# Side-chain swaps in a minibinder against an endonuclease domain-containing protein

The target is an endonuclease domain-containing protein from Eubacteriales.

Target sequence: MTKEERHLWYDFLKDLPVTVNRQKVIGNYIVDFYCASARTIIELDGSQHYEDKGIQSDKKRDDYFNKLGLQVLRYSNEDINHNFDGVCDDILRRL

Starting binder sequence: MSLEEKVQRSMAISIRLIRQMLRLMRRLKELRDRGESKADRKEIREILRKLKPITIKIKKARRQYKRDVRAYEASQQ

Predicted starting complex, target first:
Amino acid sequence: MTKEERHLWYDFLKDLPVTVNRQKVIGNYIVDFYCASARTIIELDGSQHYEDKGIQSDKKRDDYFNKLGLQVLRYSNEDINHNFDGVCDDILRRL
Amino acid sequence: MSLEEKVQRSMAISIRLIRQMLRLMRRLKELRDRGESKADRKEIREILRKLKPITIKIKKARRQYKRDVRAYEASQQ
Repeated sequence: MTKEERHLWYDFLKDLPVTVNRQKVIGNYIVDFYCASARTIIELDGSQHYEDKGIQSDKKRDDYFNKLGLQVLRYSNEDINHNFDGVCDDILRRL
Repeated sequence: MSLEEKVQRSMAISIRLIRQMLRLMRRLKELRDRGESKADRKEIREILRKLKPITIKIKKARRQYKRDVRAYEASQQ
């Protein structure tokens, strides 16, 4: 529920033709956004309820999702704030 | 023609409209970040005028896409 999460949701994701779910539980993780039809997770840096500790935690999380056949797209809050249209275009290309 | 082709077409229409919206939103941000001139305020008003019909079209295109998907999925049952 960060400012950047609200920006991405209300200004882009909710208007996509495919369904995107917020705060989706997958395994033991809660992901920021999930598009089932594209098998794609979208995550914002530092947007989780519990902040990940270090690079190893992110790698373990991403490896789990990749084993399930799910693509993980990860964007920084800086990118949302300063290159929003670039983030949206990248998402459109990879869905 | 085919139900699959209808799904592809309505998806393409939705994406085209969303890209139009994103281009206008980028220009709006640029003007708001710097714009204090009378010309900048005029351009902001023009962009907001253009965005309203685009957002309406996006909502319609999204509904059409969902209808096309339902029809296609029903045909696969």

All structures and binding outcomes described here are computed predictions, not measurements.

## Design 1: M11W+R62K

With M11W+R62K on the binder, predicted affinity increases relative to the starting sequence. On binder helix 1, Trp11 rests against target Pro17, as methionine does before it. On helix 2, Lys62 keeps the arginine's hydrogen bonds to the backbone of target Lys14 and Leu16, while its packing shifts from Asp15 and Leu16 to Leu16 and Pro17. Binder Ile15 loses touch with Pro17.

An aromatic face may suit the proline ring, but neither swap can be credited alone. Both carry forward into the incumbent, the best design so far.

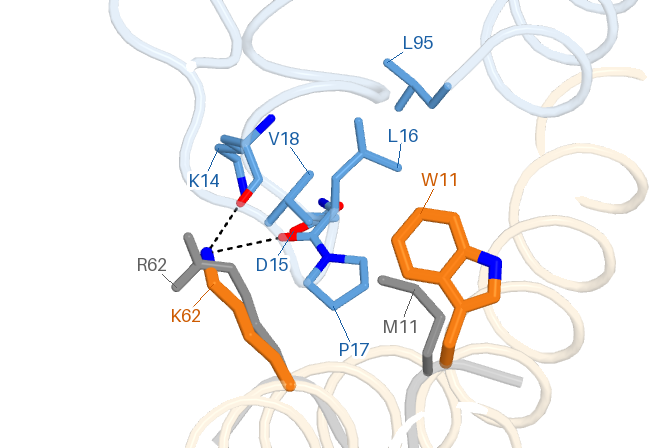
M11W+R62K beside target Lys14, Asp15, Leu16 and Pro17, with old side chains in gray, new ones in orange and target residues in blue. Each close-up shows one of several predicted models, with close polar atoms joined by dashes; the discussion ignores those that don't recur across predictions.

## Design 2: M21L+K62A

Versus the incumbent, M21L+K62A is predicted to bind far worse. In the incumbent, Met21 on helix 1 only grazes target Asp11 and Asp15, whereas Lys62 hydrogen-bonds to the target backbone. The variant has no reliable bound structure, so its contacts are unknown. Alanine's side chain cannot make those bonds, which is a plausible cause, although Leu21 may contribute. Both swaps are dropped.

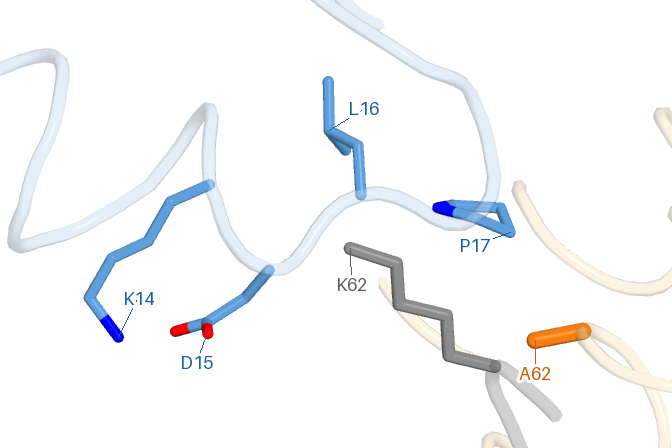
K62A with target Lys14, Asp15, Leu16 and Pro17.

## Design 3: W11Y+I15Y

After W11Y+I15Y, the modelled affinity for the target is much lower. These positions lie a turn apart on helix 1, where the incumbent's Trp11 meets target Pro17 and its Ile15 meets target Leu92. The variant cannot be placed with confidence. Tyrosine may be too bulky or polar for the space beside Leu92, but this design does not separate the two swaps. The incumbent stands.

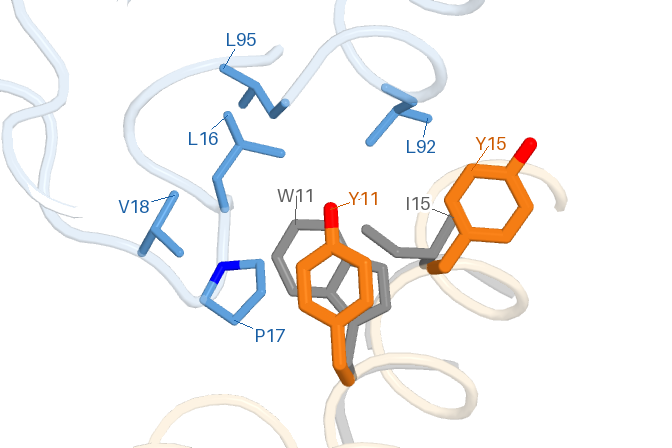
W11Y+I15Y near target Pro17, Val18, Leu92 and Leu95.

## Design 4: I15K+Y65R

The affinity prediction for I15K+Y65R shows a large decline from the incumbent. Before the swaps, binder Ile15 lies against target Leu92, and Tyr65 on helix 2 covers target Pro17 and Val18. No dependable arrangement emerges afterward. Each swap brings a positive charge to a nonpolar contact, so either could be responsible, and neither is kept.

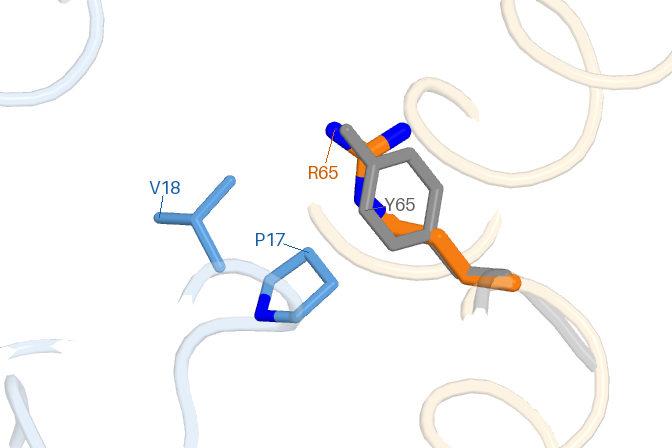
Y65R laid onto the incumbent's pose, beside target Pro17 and Val18.

## Design 5: W11Y+E36A

With W11Y+E36A on the binder, computed affinity rises above the incumbent's. Tyr11 takes over the tryptophan's contact with target Pro17, and binder Ile15 regains its own contact with that proline. Position 36, in the binder's loop, makes no lasting target contact as glutamate or alanine.

The smaller ring may leave room for Ile15, though an indirect effect of Ala36 cannot be excluded. The result also points to I15Y as the likelier liability in design 3. This design becomes the incumbent.

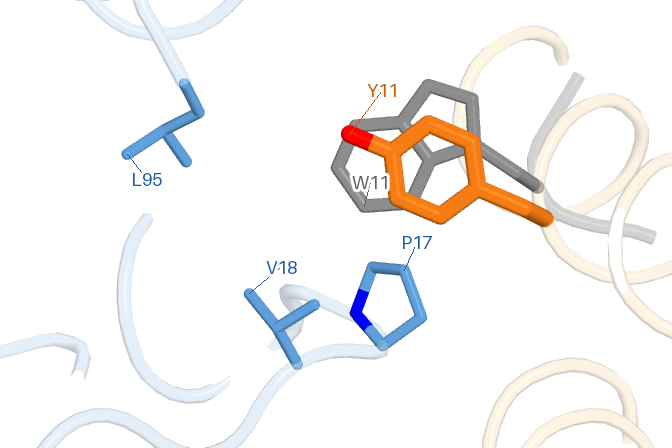
W11Y with target Pro17, Val18 and Leu95.

## Design 6: L22V+R26E

Compared with the incumbent, L22V+R26E is expected to bind much worse. On helix 1, Leu22 touches target Phe12 and Cys88; the shorter Val22 loses Phe12 and sits against Phe84, Asp85 and Cys88. Binder Arg26 forms a salt bridge with target Asp85, whereas Glu26 contacts Phe84 instead. Elsewhere, binder Ile18 picks up target Asp15, and binder Lys62 stops packing against Leu16.

Poorer nonpolar filling near Phe12 and a negative charge near Asp85 are both plausible costs. The pair is discarded.

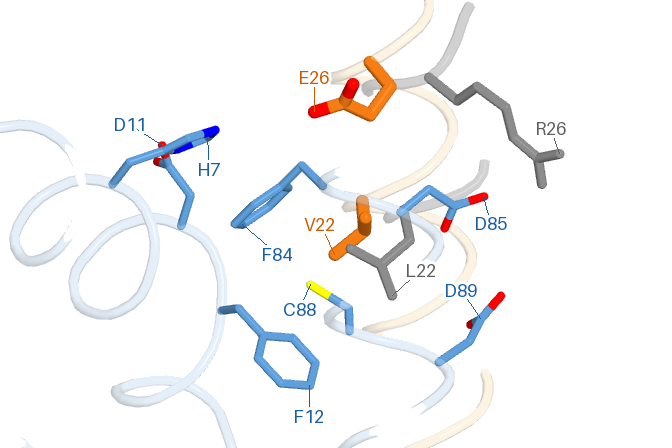
L22V+R26E among target Phe12, Phe84, Asp85 and Cys88.

## Design 7: R19Y+K29R

After R19Y+K29R, the predicted affinity is about the same. Tyr19 on helix 1 replaces the arginine's salt bridge to target Asp89 with a hydrogen bond and still leans on Leu92. Farther along that helix, Lys29 only brushes target Asn81 and His82, while Arg29 forms a salt bridge with Asp85. The changes may offset each other, or both may matter little. The incumbent is retained.

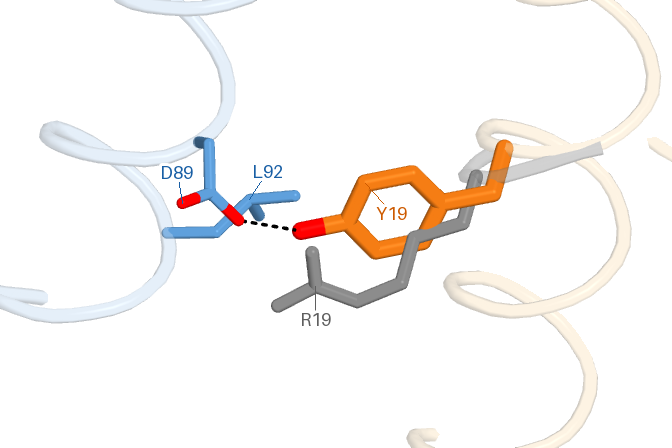
R19Y beside target Asp89 and Leu92.

## Design 8: R26A

The affinity prediction for R26A shows no clear departure from the incumbent. Binder Ala26 still touches target Asp85, but the salt bridge is gone, so that bridge appears dispensable. Its loss alone is therefore unlikely to explain design 6, which leaves the valine, the added negative charge or both. Arg26 stays.

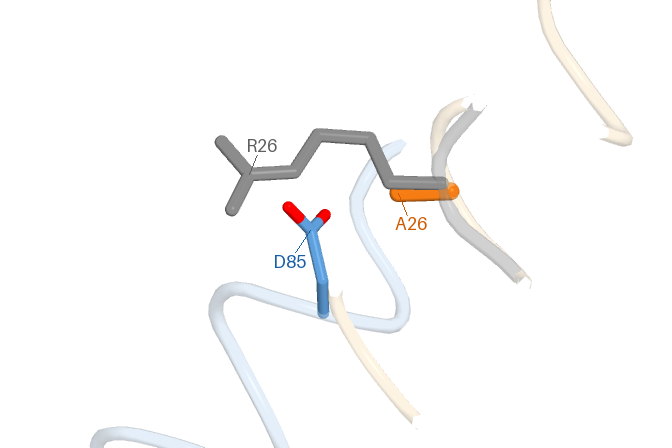
R26A beside target Asp85.

## Design 9: R19L+K62L

With R19L+K62L on the binder, modelled affinity falls far below the incumbent's. Leucine can reproduce neither the salt bridge from binder Arg19 to target Asp89 nor the hydrogen bonds from binder Lys62 to the target backbone. How the variant sits on the target is uncertain. As in design 2, a large drop accompanies a nonpolar residue at position 62, suggesting that a long, positively charged donor matters there, though neither design isolates it. Neither swap is adopted.

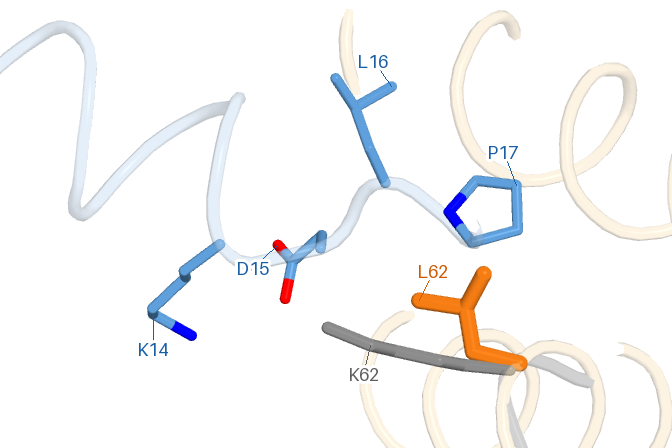
K62L laid onto the incumbent's pose, with target Lys14, Asp15, Leu16 and Pro17.

## Design 10: M21R

Versus the incumbent, M21R is predicted to bind better. Binder Met21 makes only glancing contact with target Asp11 and Asp15. Arg21 engages both, through a hydrogen bond to the backbone of Asp11 and a salt bridge with Asp15. Binder Lys59 also comes close to the like-charged target Lys14.

The gain belongs to this single swap, and probably arises because a long cationic side chain complements an acidic patch that methionine leaves largely unused. Arg21 joins the incumbent.

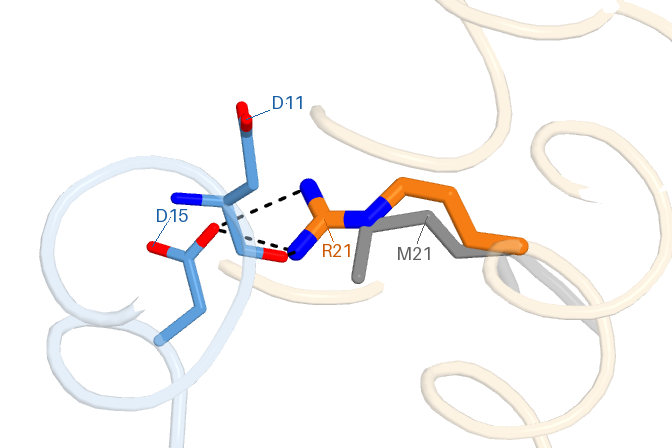
M21R with target Asp11 and Asp15.

## Design 11: I18H+R26A

After I18H+R26A, the computed affinity for the target is lower. Ile18 on helix 1 nestles against target Phe12 and Leu16. His18 gives up Phe12, hydrogen-bonds to the backbone of Asp15 and touches Asp15, Leu16 and Leu92. Binder Ala26 loses the salt bridge and scarcely reaches target Asp85.

Other contacts shift too: binder Ile15, Leu22 and Met25 lose target Leu92, Phe12 and Asp11, respectively, while Leu22 gains Asp89 and Lys62 gains Asp15. Since R26A alone is neutral on the previous incumbent, histidine is the likelier cause, perhaps by disturbing nonpolar packing. Both swaps are set aside.

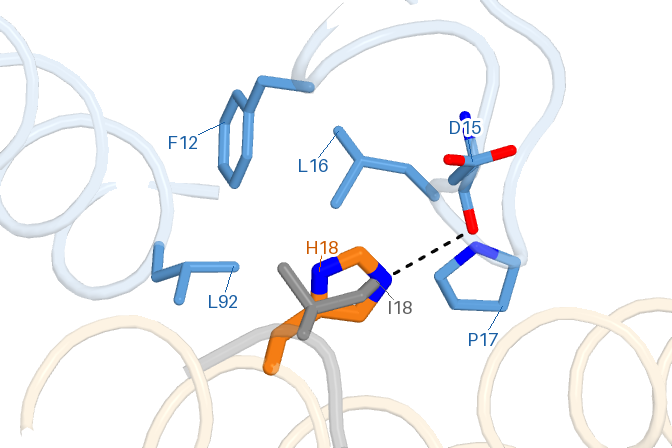
I18H among target Phe12, Asp15, Leu16 and Leu92.

## Design 12: K38A+K66Q

The affinity prediction for K38A+K66Q is about level with the incumbent's. Position 38 on helix 2 has no persistent target contact before or after the swap. On the same helix, Lys66 hydrogen-bonds to target Thr19, whereas Gln66 merely skims Pro17. The bond to Thr19 thus seems to add little, and the incumbent is unchanged.

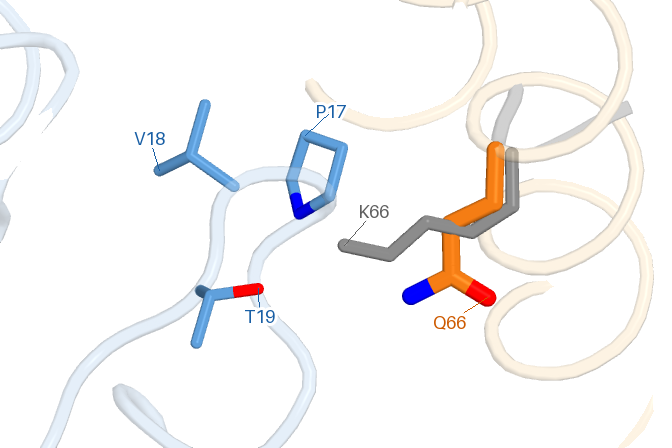
K66Q near target Pro17, Val18 and Thr19.

## Design 13: I58R

With I58R on the binder, expected affinity decreases relative to the incumbent. Arg58 on helix 2 keeps the isoleucine's contact with target Asp15 and adds a salt bridge, and binder Lys59 is no longer close to target Lys14. However, binder Met25 and Lys62 lose their packing against target Asp11 and Leu16, respectively. Asp15 already pairs with binder Arg21, so a second arginine may offer too little to repay the disturbance. Ile58 is kept.

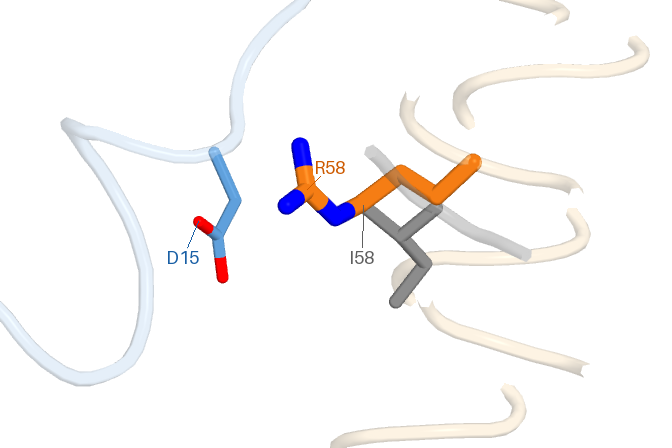
I58R beside target Asp15.

## Design 14: I18H+K42V

Against the incumbent, I18H+K42V is modelled to bind worse. Binder His18 again trades target Phe12 for a hydrogen bond to the Asp15 backbone and contacts with Asp15 and Leu92, while keeping Leu16. Position 42 on helix 2 has no stable target contact in either form. Binder Ile15 and Arg19 lose target Leu92, and binder Leu22 loses Phe12; binder Tyr11, Leu22 and Lys62 gain target Val18, Asp89 and Asp15, respectively.

A similar decline with two different companion swaps implicates histidine, whose hydrogen bond apparently cannot make up for the lost hydrophobic contacts. The incumbent holds.

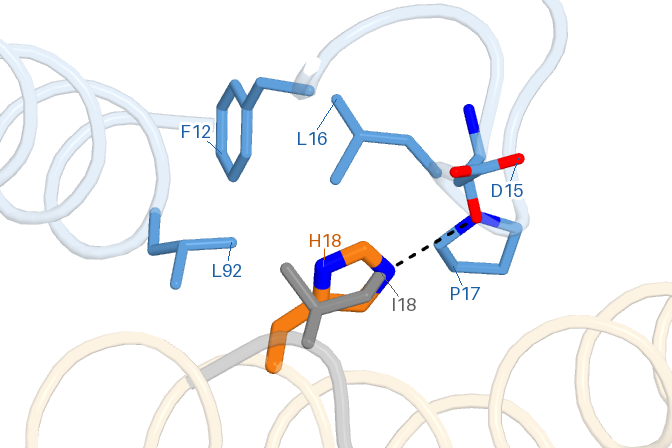
I18H with target Phe12, Asp15, Leu16, Pro17 and Leu92.

## Design 15: Y65V

After Y65V, the predicted affinity is essentially unchanged. Binder Val65 keeps the tyrosine's contact with target Pro17 but not with Val18. Binder Lys62 loses its hydrogen bond to the target Leu16 backbone and its contact with Pro17, and binder Lys66 loses its bond to Thr19. A small nonpolar side chain on Pro17 appears sufficient despite these losses. Tyr65 remains in the incumbent.

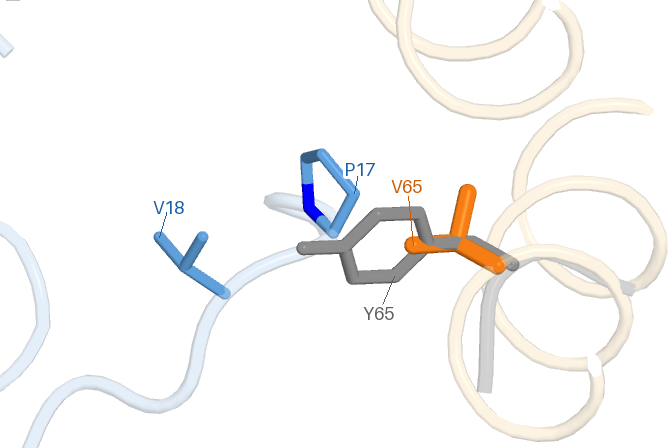
Y65V beside target Pro17 and Val18.

## Design 16: Y65Q

The affinity prediction for Y65Q shows a decline from the incumbent. Like valine, binder Gln65 retains target Pro17 and loses Val18. Binder Lys62 loses its bond to the target Leu16 backbone and its packing against both Leu16 and Pro17, touching Asp15 instead, while binder Lys29 gains target His82.

The contacts at position 65 do not explain why glutamine fares worse than valine. Its polar amide may suit the proline surface less well, or the further loss at Lys62 may matter. The swap is not kept.

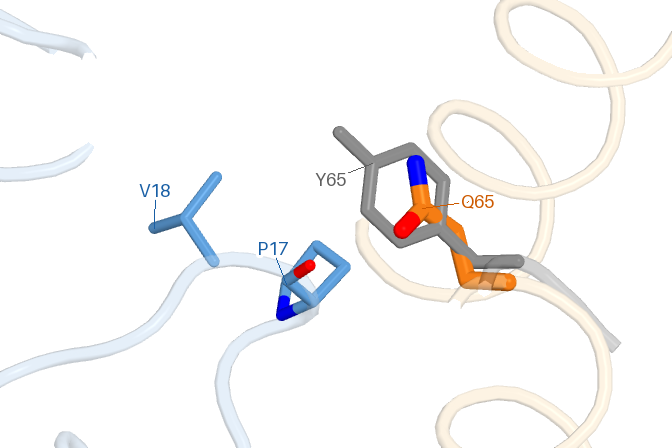
Y65Q beside target Pro17 and Val18.

## M11Y+M21R+E36A+R62K

The best design overall is design 10, which carries these four net swaps. It is predicted to bind far better than the starting sequence, and its interface is modelled with confidence.

Final binder sequence: MSLEEKVQRSYAISIRLIRQRLRLMRRLKELRDRGASKADRKEIREILRKLKPITIKIKKAKRQYKRDVRAYEASQQ

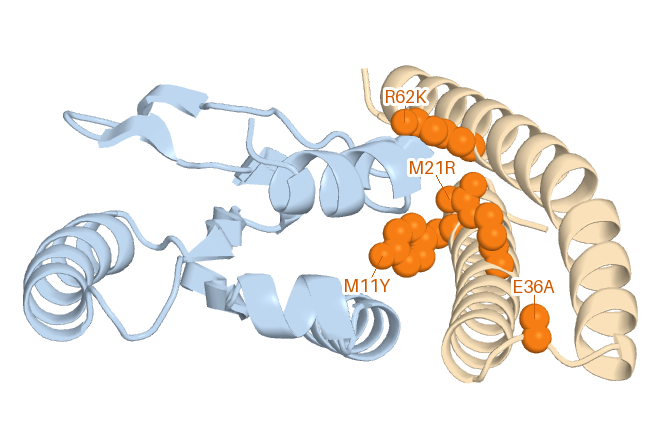
The whole final complex, with the target in pale blue, the binder in pale orange and the side chains of M11Y+M21R+E36A+R62K as orange spheres.

The predictions favor a nonpolar binder face over target Phe12, Leu16, Pro17, Phe84, Cys88 and Leu92. Binder Ile15, Ile18, Leu22 and Met25 supply its aliphatic center, while Tyr11, Ser14 and Tyr65 gather around target Pro17. An aromatic residue at binder position 11 accompanies two improvements, though never as a lone swap, and position 65 accepts tyrosine or valine.

Beside this face, the predictions favor long, positively charged donors at two binder positions: arginine at 21, for target Asp15 and the Asp11 backbone, and, on less direct evidence, lysine at 62, for the backbone of target Lys14 and Leu16. The salt bridge from binder Arg26 and the hydrogen bond from binder Lys66 appear optional, and position 19 tolerates tyrosine when paired with K29R.

The predictions disfavor histidine at binder position 18, glutamine at 65 and an extra arginine at 58. Paired swaps also warn against tyrosine or lysine at 15, arginine at 65, alanine or leucine at 62, and valine at 22 together with glutamate at 26. On this target, a new polar contact seems to help predicted binding where it replaces a marginal contact, and not where it comes at the cost of existing packing.